Side chains at the interface of a minibinder and methyltransferase H

The target is ribosomal RNA large subunit methyltransferase H from Flavobacteriales. Its site combines helices and loops, with a hydrophobic surface bordered by polar and charged side chains.

Target sequence: MNINLIVIGKTDQAAIKTLIADYKKRINHFAKFSILEIPDVRVSKKTSTKEQKRLEAEELEKYIDKSHITILLDEKGKEYTSQQFAQLLQKQMNTGIKTLNFIIGGPFGFDQRFYDAKYPQLAFSKMTFSHQMIRIFVTEQIYRGFTILNNLPYHHN

The starting design is a 66-residue minibinder: GMSTELQSYLNISAIALRFYRRKAGPDDPDRAAYQRRYEEIAAREDEAEALALLEELLGDPVFERQ

Binder helix 1 runs past target F129, F137 and I136 toward Y23 and L19, with target E140, Q141 and R144 along one edge. Binder helix 3 adds contacts around target M133. All structures here are computed, and every effect on binding is estimated from those models rather than measured. Each variant makes one swap in the working design, the best so far, and is compared with it.

The first variant changes Y to E at position 9, in binder helix 1, and is predicted to bind much more weakly. The tyrosine rests against target F129 and F137, whereas the glutamate variant cannot be placed reliably on the target. A likely reason is that a negative charge is costly to bury between aromatic rings.

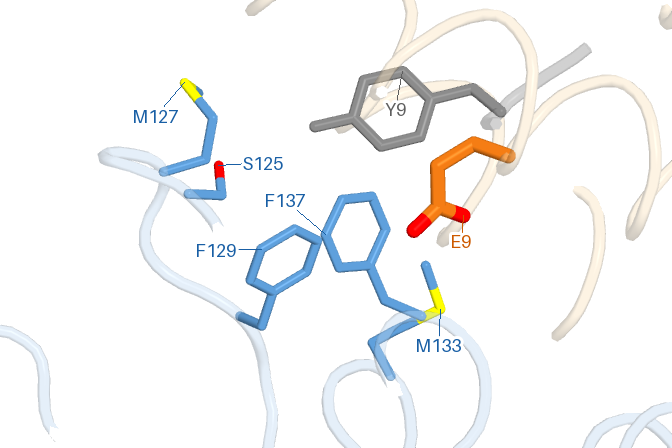
Y to E at position 9, laid onto the earlier design's pose near target F129 and F137, with the old side chain gray, the new one orange and target residues blue. Each close-up shows one of several predicted models, with close polar atoms joined by dashes; only those that persist from model to model count as bonds in the text.

With A to Y at position 16, also in helix 1, the design is predicted to bind more weakly. Alanine touches target L19, and tyrosine keeps that contact while reaching target A15 too. The contacts alone do not explain the loss, though the ring may be too bulky here.

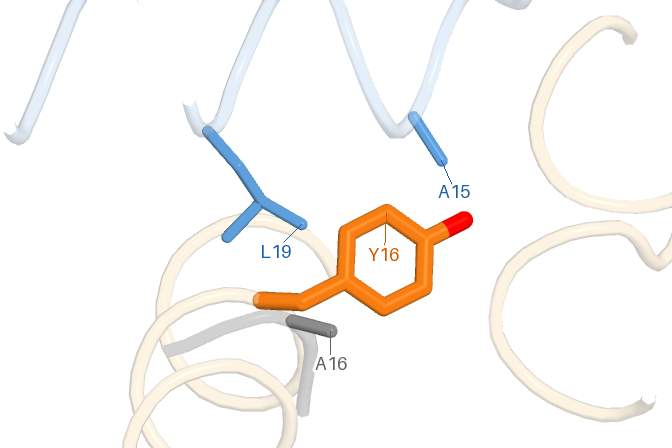
A to Y at position 16, with target A15 and L19.

Swapping I to T at position 12 gives much weaker predicted binding. The isoleucine sits midway along helix 1, against target Y23, I136 and E140. With threonine, no dependable pose emerges. Threonine is similarly branched but shorter and more polar, so it probably fills this largely hydrophobic space poorly.

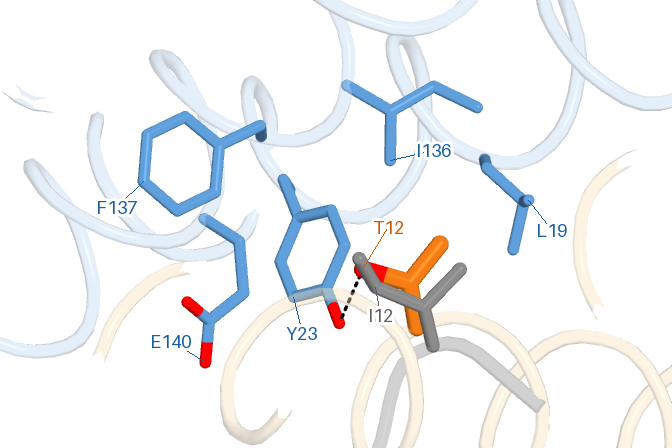
I to T at position 12, with target Y23, I136 and E140.

The variant with Y to F at position 9 is predicted to bind much more tightly. Phenylalanine keeps the contacts with target F129 and F137 and adds M133, while binder E5 also comes against F129. Only a hydroxyl is removed. Together with the glutamate result, this suggests that the patch prefers a ring with no polar group to bury. F9 enters the working design.

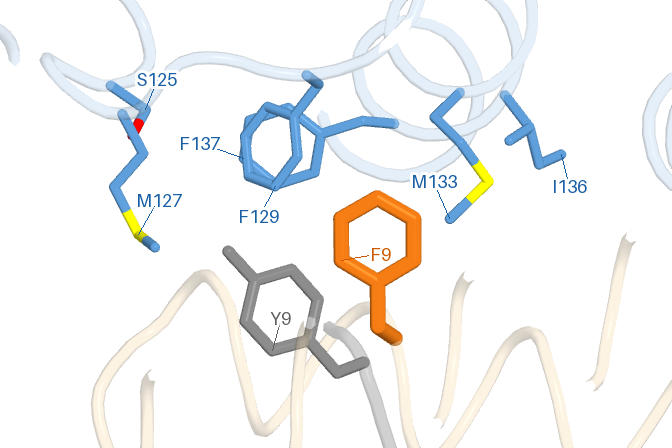
Y to F at position 9, with target F129, M133 and F137.

Further along helix 1, F to R at position 19 makes predicted binding much weaker. Phenylalanine lies against target T18 and D22. Arginine still touches T18 and forms a salt bridge with D22, but binder I12 loses target L19 and binder F63 loses target A15. The salt bridge apparently fails to make up for the lost hydrophobic packing.

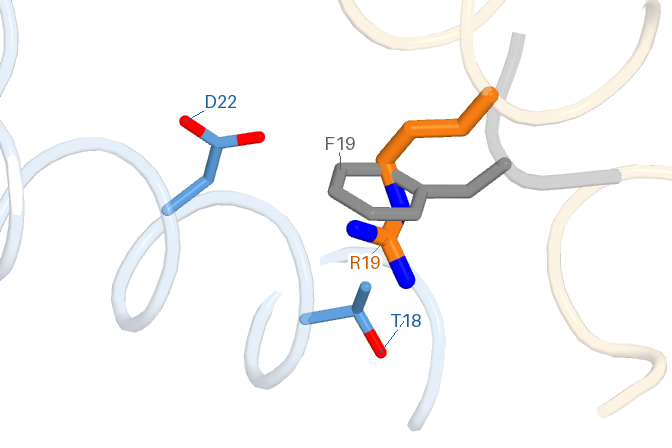
F to R at position 19, with target T18 and D22.

Changing F to I at position 63, in the loop after binder helix 3, is predicted to make the design bind much more weakly. The ring rests on target A15, which isoleucine only grazes. The binder shifts, and its E5 and I12 lose target M127 and L19, respectively. The long reach of the ring may help hold the whole binder in position.

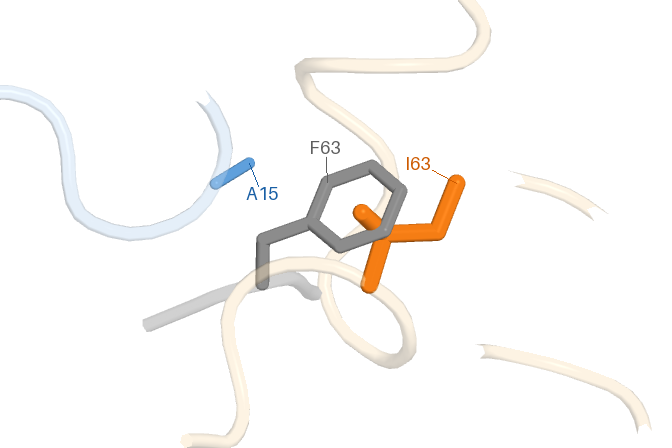
F to I at position 63, with target A15.

For I to H at position 12, the prediction is much weaker binding. In the working design, isoleucine contacts target L19, Y23, I136 and E140, but the histidine variant has no trustworthy placement. A flat, polar ring plausibly matches this space in neither shape nor chemistry.

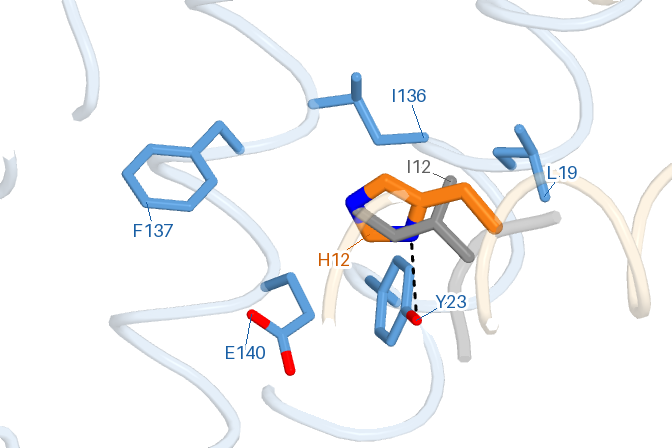
I to H at position 12, with target L19, Y23, I136 and E140.

A variant carrying S to Y at position 8 is expected to bind much more weakly. This serine in helix 1 lies against target F137 and hydrogen bonds to E140, Q141 and R144. With tyrosine, the pose is too uncertain to interpret. Both residues carry a hydroxyl, but tyrosine holds it much farther from the backbone, on a ring that probably has no room.

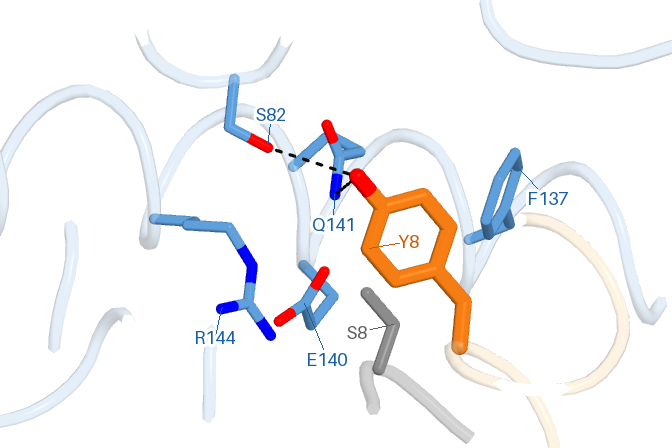
S to Y at position 8, with target F137, E140, Q141 and R144.

Predicted binding is much weaker with A to Q at position 16. Alanine offers a methyl group to target L19, while the glutamine variant finds no convincing pose. Size cannot be the whole explanation, because the larger tyrosine does less harm. A polar amide may be especially unwelcome beside this hydrophobic surface.

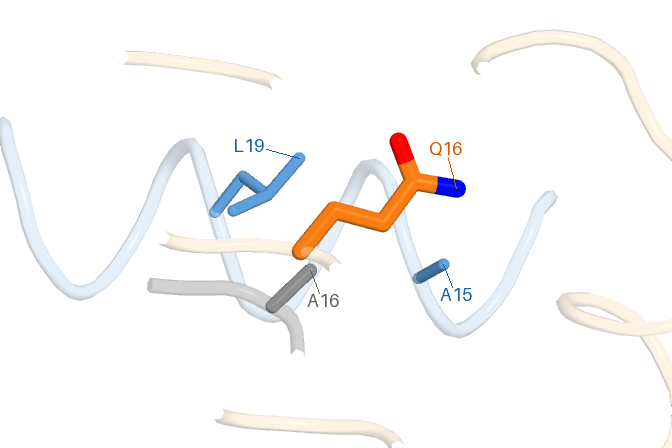
A to Q at position 16, with target A15 and L19.

When the swap is F to T at position 19, the design is predicted to bind more weakly. The ring's contacts with target T18 and D22 disappear, and threonine makes no lasting contact of its own. Binder F63 also leaves target A15. Threonine seems too short to span the gap.

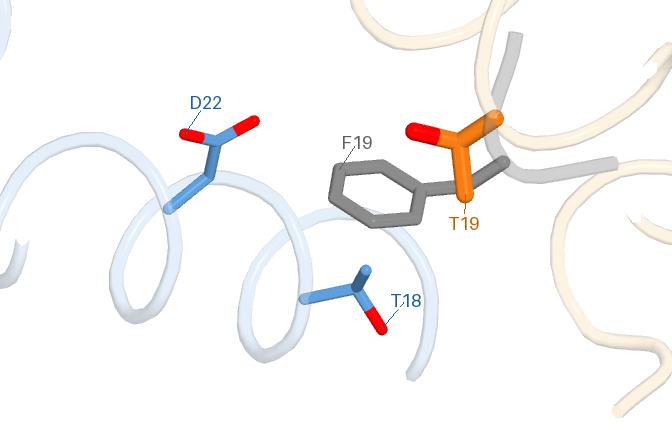
F to T at position 19, with target T18 and D22.

Near the start of helix 1, Q to L at position 7 weakens predicted binding. Glutamine lies against target R144 and hydrogen bonds both to it and to the backbone of target H156. Leucine, whose side chain cannot hydrogen bond, has only a backbone bond to R144. Binder S8 also loses its bond to target Q141, and binder E55 its bond to target S130. This polar edge appears to need a polar partner.

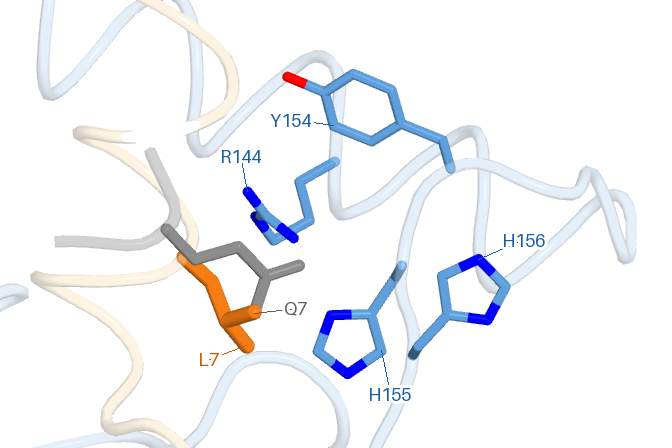
Q to L at position 7, with target R144 and H156.

The swap of F to L at position 19 yields a design predicted to bind more tightly. Where phenylalanine meets target T18 and D22, leucine turns to target L19. Binder F9 trades target M133 for M127, and binder L54 and L58 gain target M133 and A15, respectively, although binder E5 loses target F129 and F137. Leucine may succeed because it is nonpolar, unlike arginine, longer than threonine and more adaptable than a ring. The working design now carries F9 and L19.

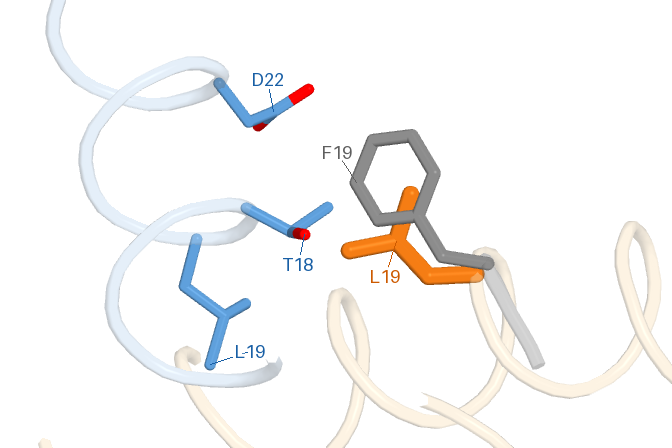
F to L at position 19, with target T18, L19 and D22.

With Q to A at position 7, the variant is predicted to bind more weakly. Glutamine's contacts with target H156 vanish, leaving a backbone hydrogen bond to target R144, and binder S8 again loses target Q141. Since small alanine and larger leucine share these losses, the missing amide is a likelier cause than size.

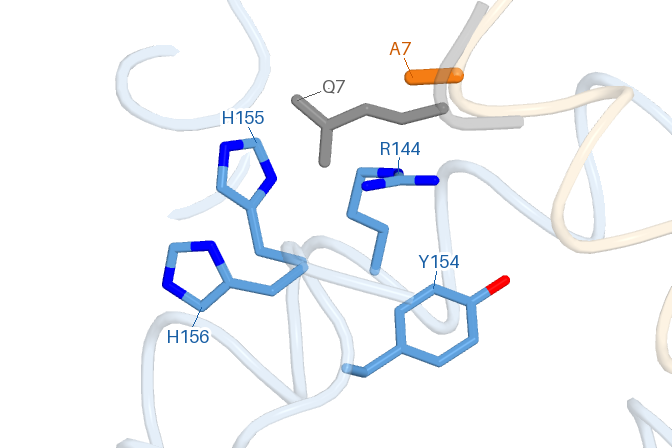
Q to A at position 7, with target R144 and H156.

Much weaker binding is predicted for I to A at position 12. Alanine still touches target L19 and Y23 but cannot reach I136 or E140. Nearby, binder Q7 loses target H156 and binder S8 loses target Q141. Alanine adds no polar group, so this position seems to need isoleucine's volume as well as its hydrophobicity.

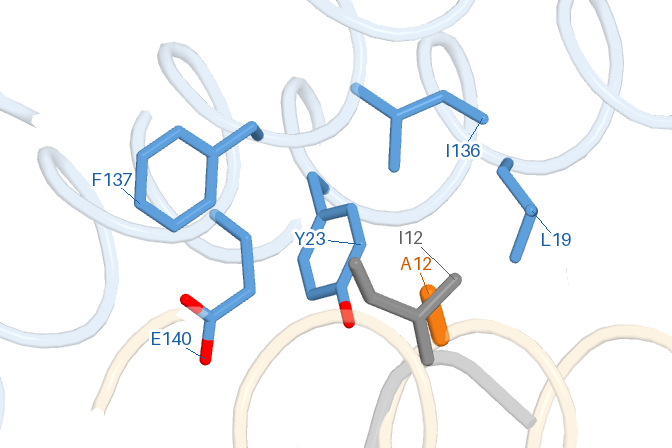
I to A at position 12, with target L19, Y23, I136 and E140.

Changing I to D at position 15, in helix 1, gives a variant predicted to bind more tightly. Isoleucine lies against target L19, Y23 and R26. Aspartate stays against Y23, hydrogen bonds to it and forms a salt bridge with R26. In helix 3, binder E47 gains target M127 and binder L51 gains target M127 and F129, while binder I12 and A16 lose target L19. The charge probably suits this spot because two polar partners lie within reach. D15 joins F9 and L19 in the working design.

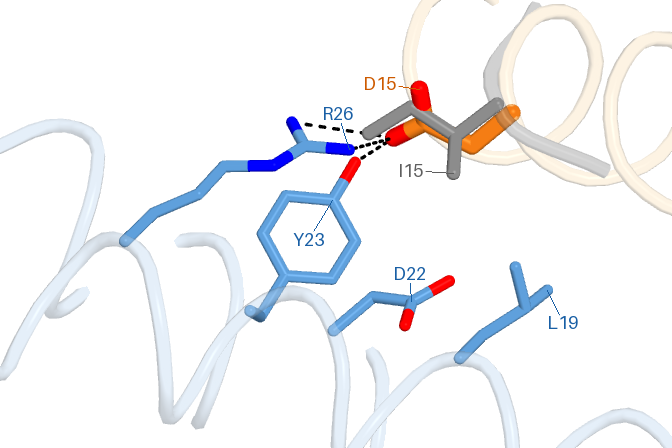
I to D at position 15, with target L19, Y23 and R26.

In helix 3, L to S at position 58 leaves predicted binding about the same. Leucine contacts target A15, I16 and M133, and serine keeps only I16. Binder A16 gains target L19 and binder L51 gains target M133, which may offset the loss. The working design keeps its leucine.

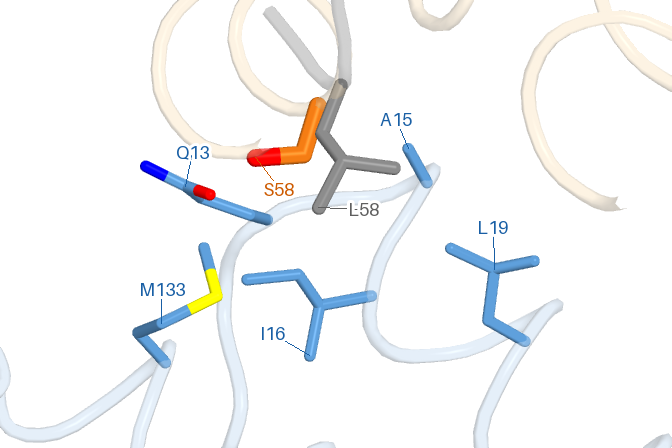
L to S at position 58, with target A15, I16 and M133.

The best design overall combines Y to F at position 9, I to D at position 15 and F to L at position 19. It is predicted to bind much more tightly than the starting design, and its interface is modelled with confidence.

Final sequence: GMSTELQSFLNISADALRLYRRKAGPDDPDRAAYQRRYEEIAAREDEAEALALLEELLGDPVFERQ

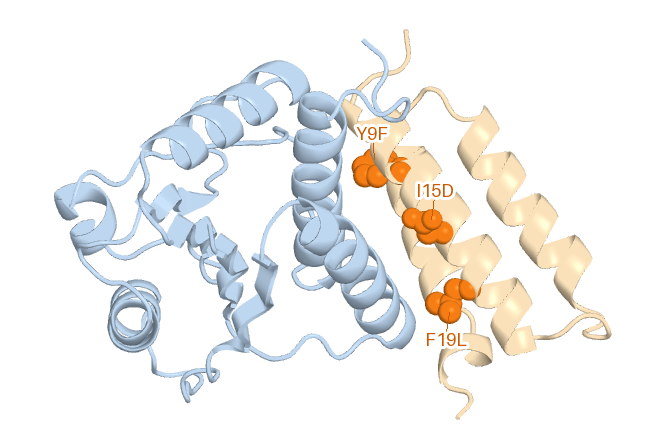
The final complex, with the target pale blue, the binder pale orange and the side chains that differ from the start as orange spheres.

The predictions favor a binder whose first helix carries most of the interface. Its hydrophobic center needs a nonpolar ring at position 9, against target M127, F129 and F137, and a full-sized aliphatic side chain at position 12, against target Y23, I136 and E140. Leucine is the best residue tried at position 19, beside target T18 and L19, and alanine the best at position 16. Phenylalanine at position 63 appears to steady the pose through target A15, while position 58 tolerates a smaller residue.

Around this center, the models prefer polar side chains matched to their partners: glutamine at position 7 for target R144 and H156, a small serine at position 8 for target E140 and Q141, and aspartate at position 15 for target Y23 and R26. They disfavor polar groups at positions 9 and 12, shrinking position 12, enlarging positions 8 and 16, and removing the amide at position 7. A new salt bridge is no guarantee of tighter predicted binding, as arginine at position 19 shows, so each charge has to be weighed against the packing it displaces.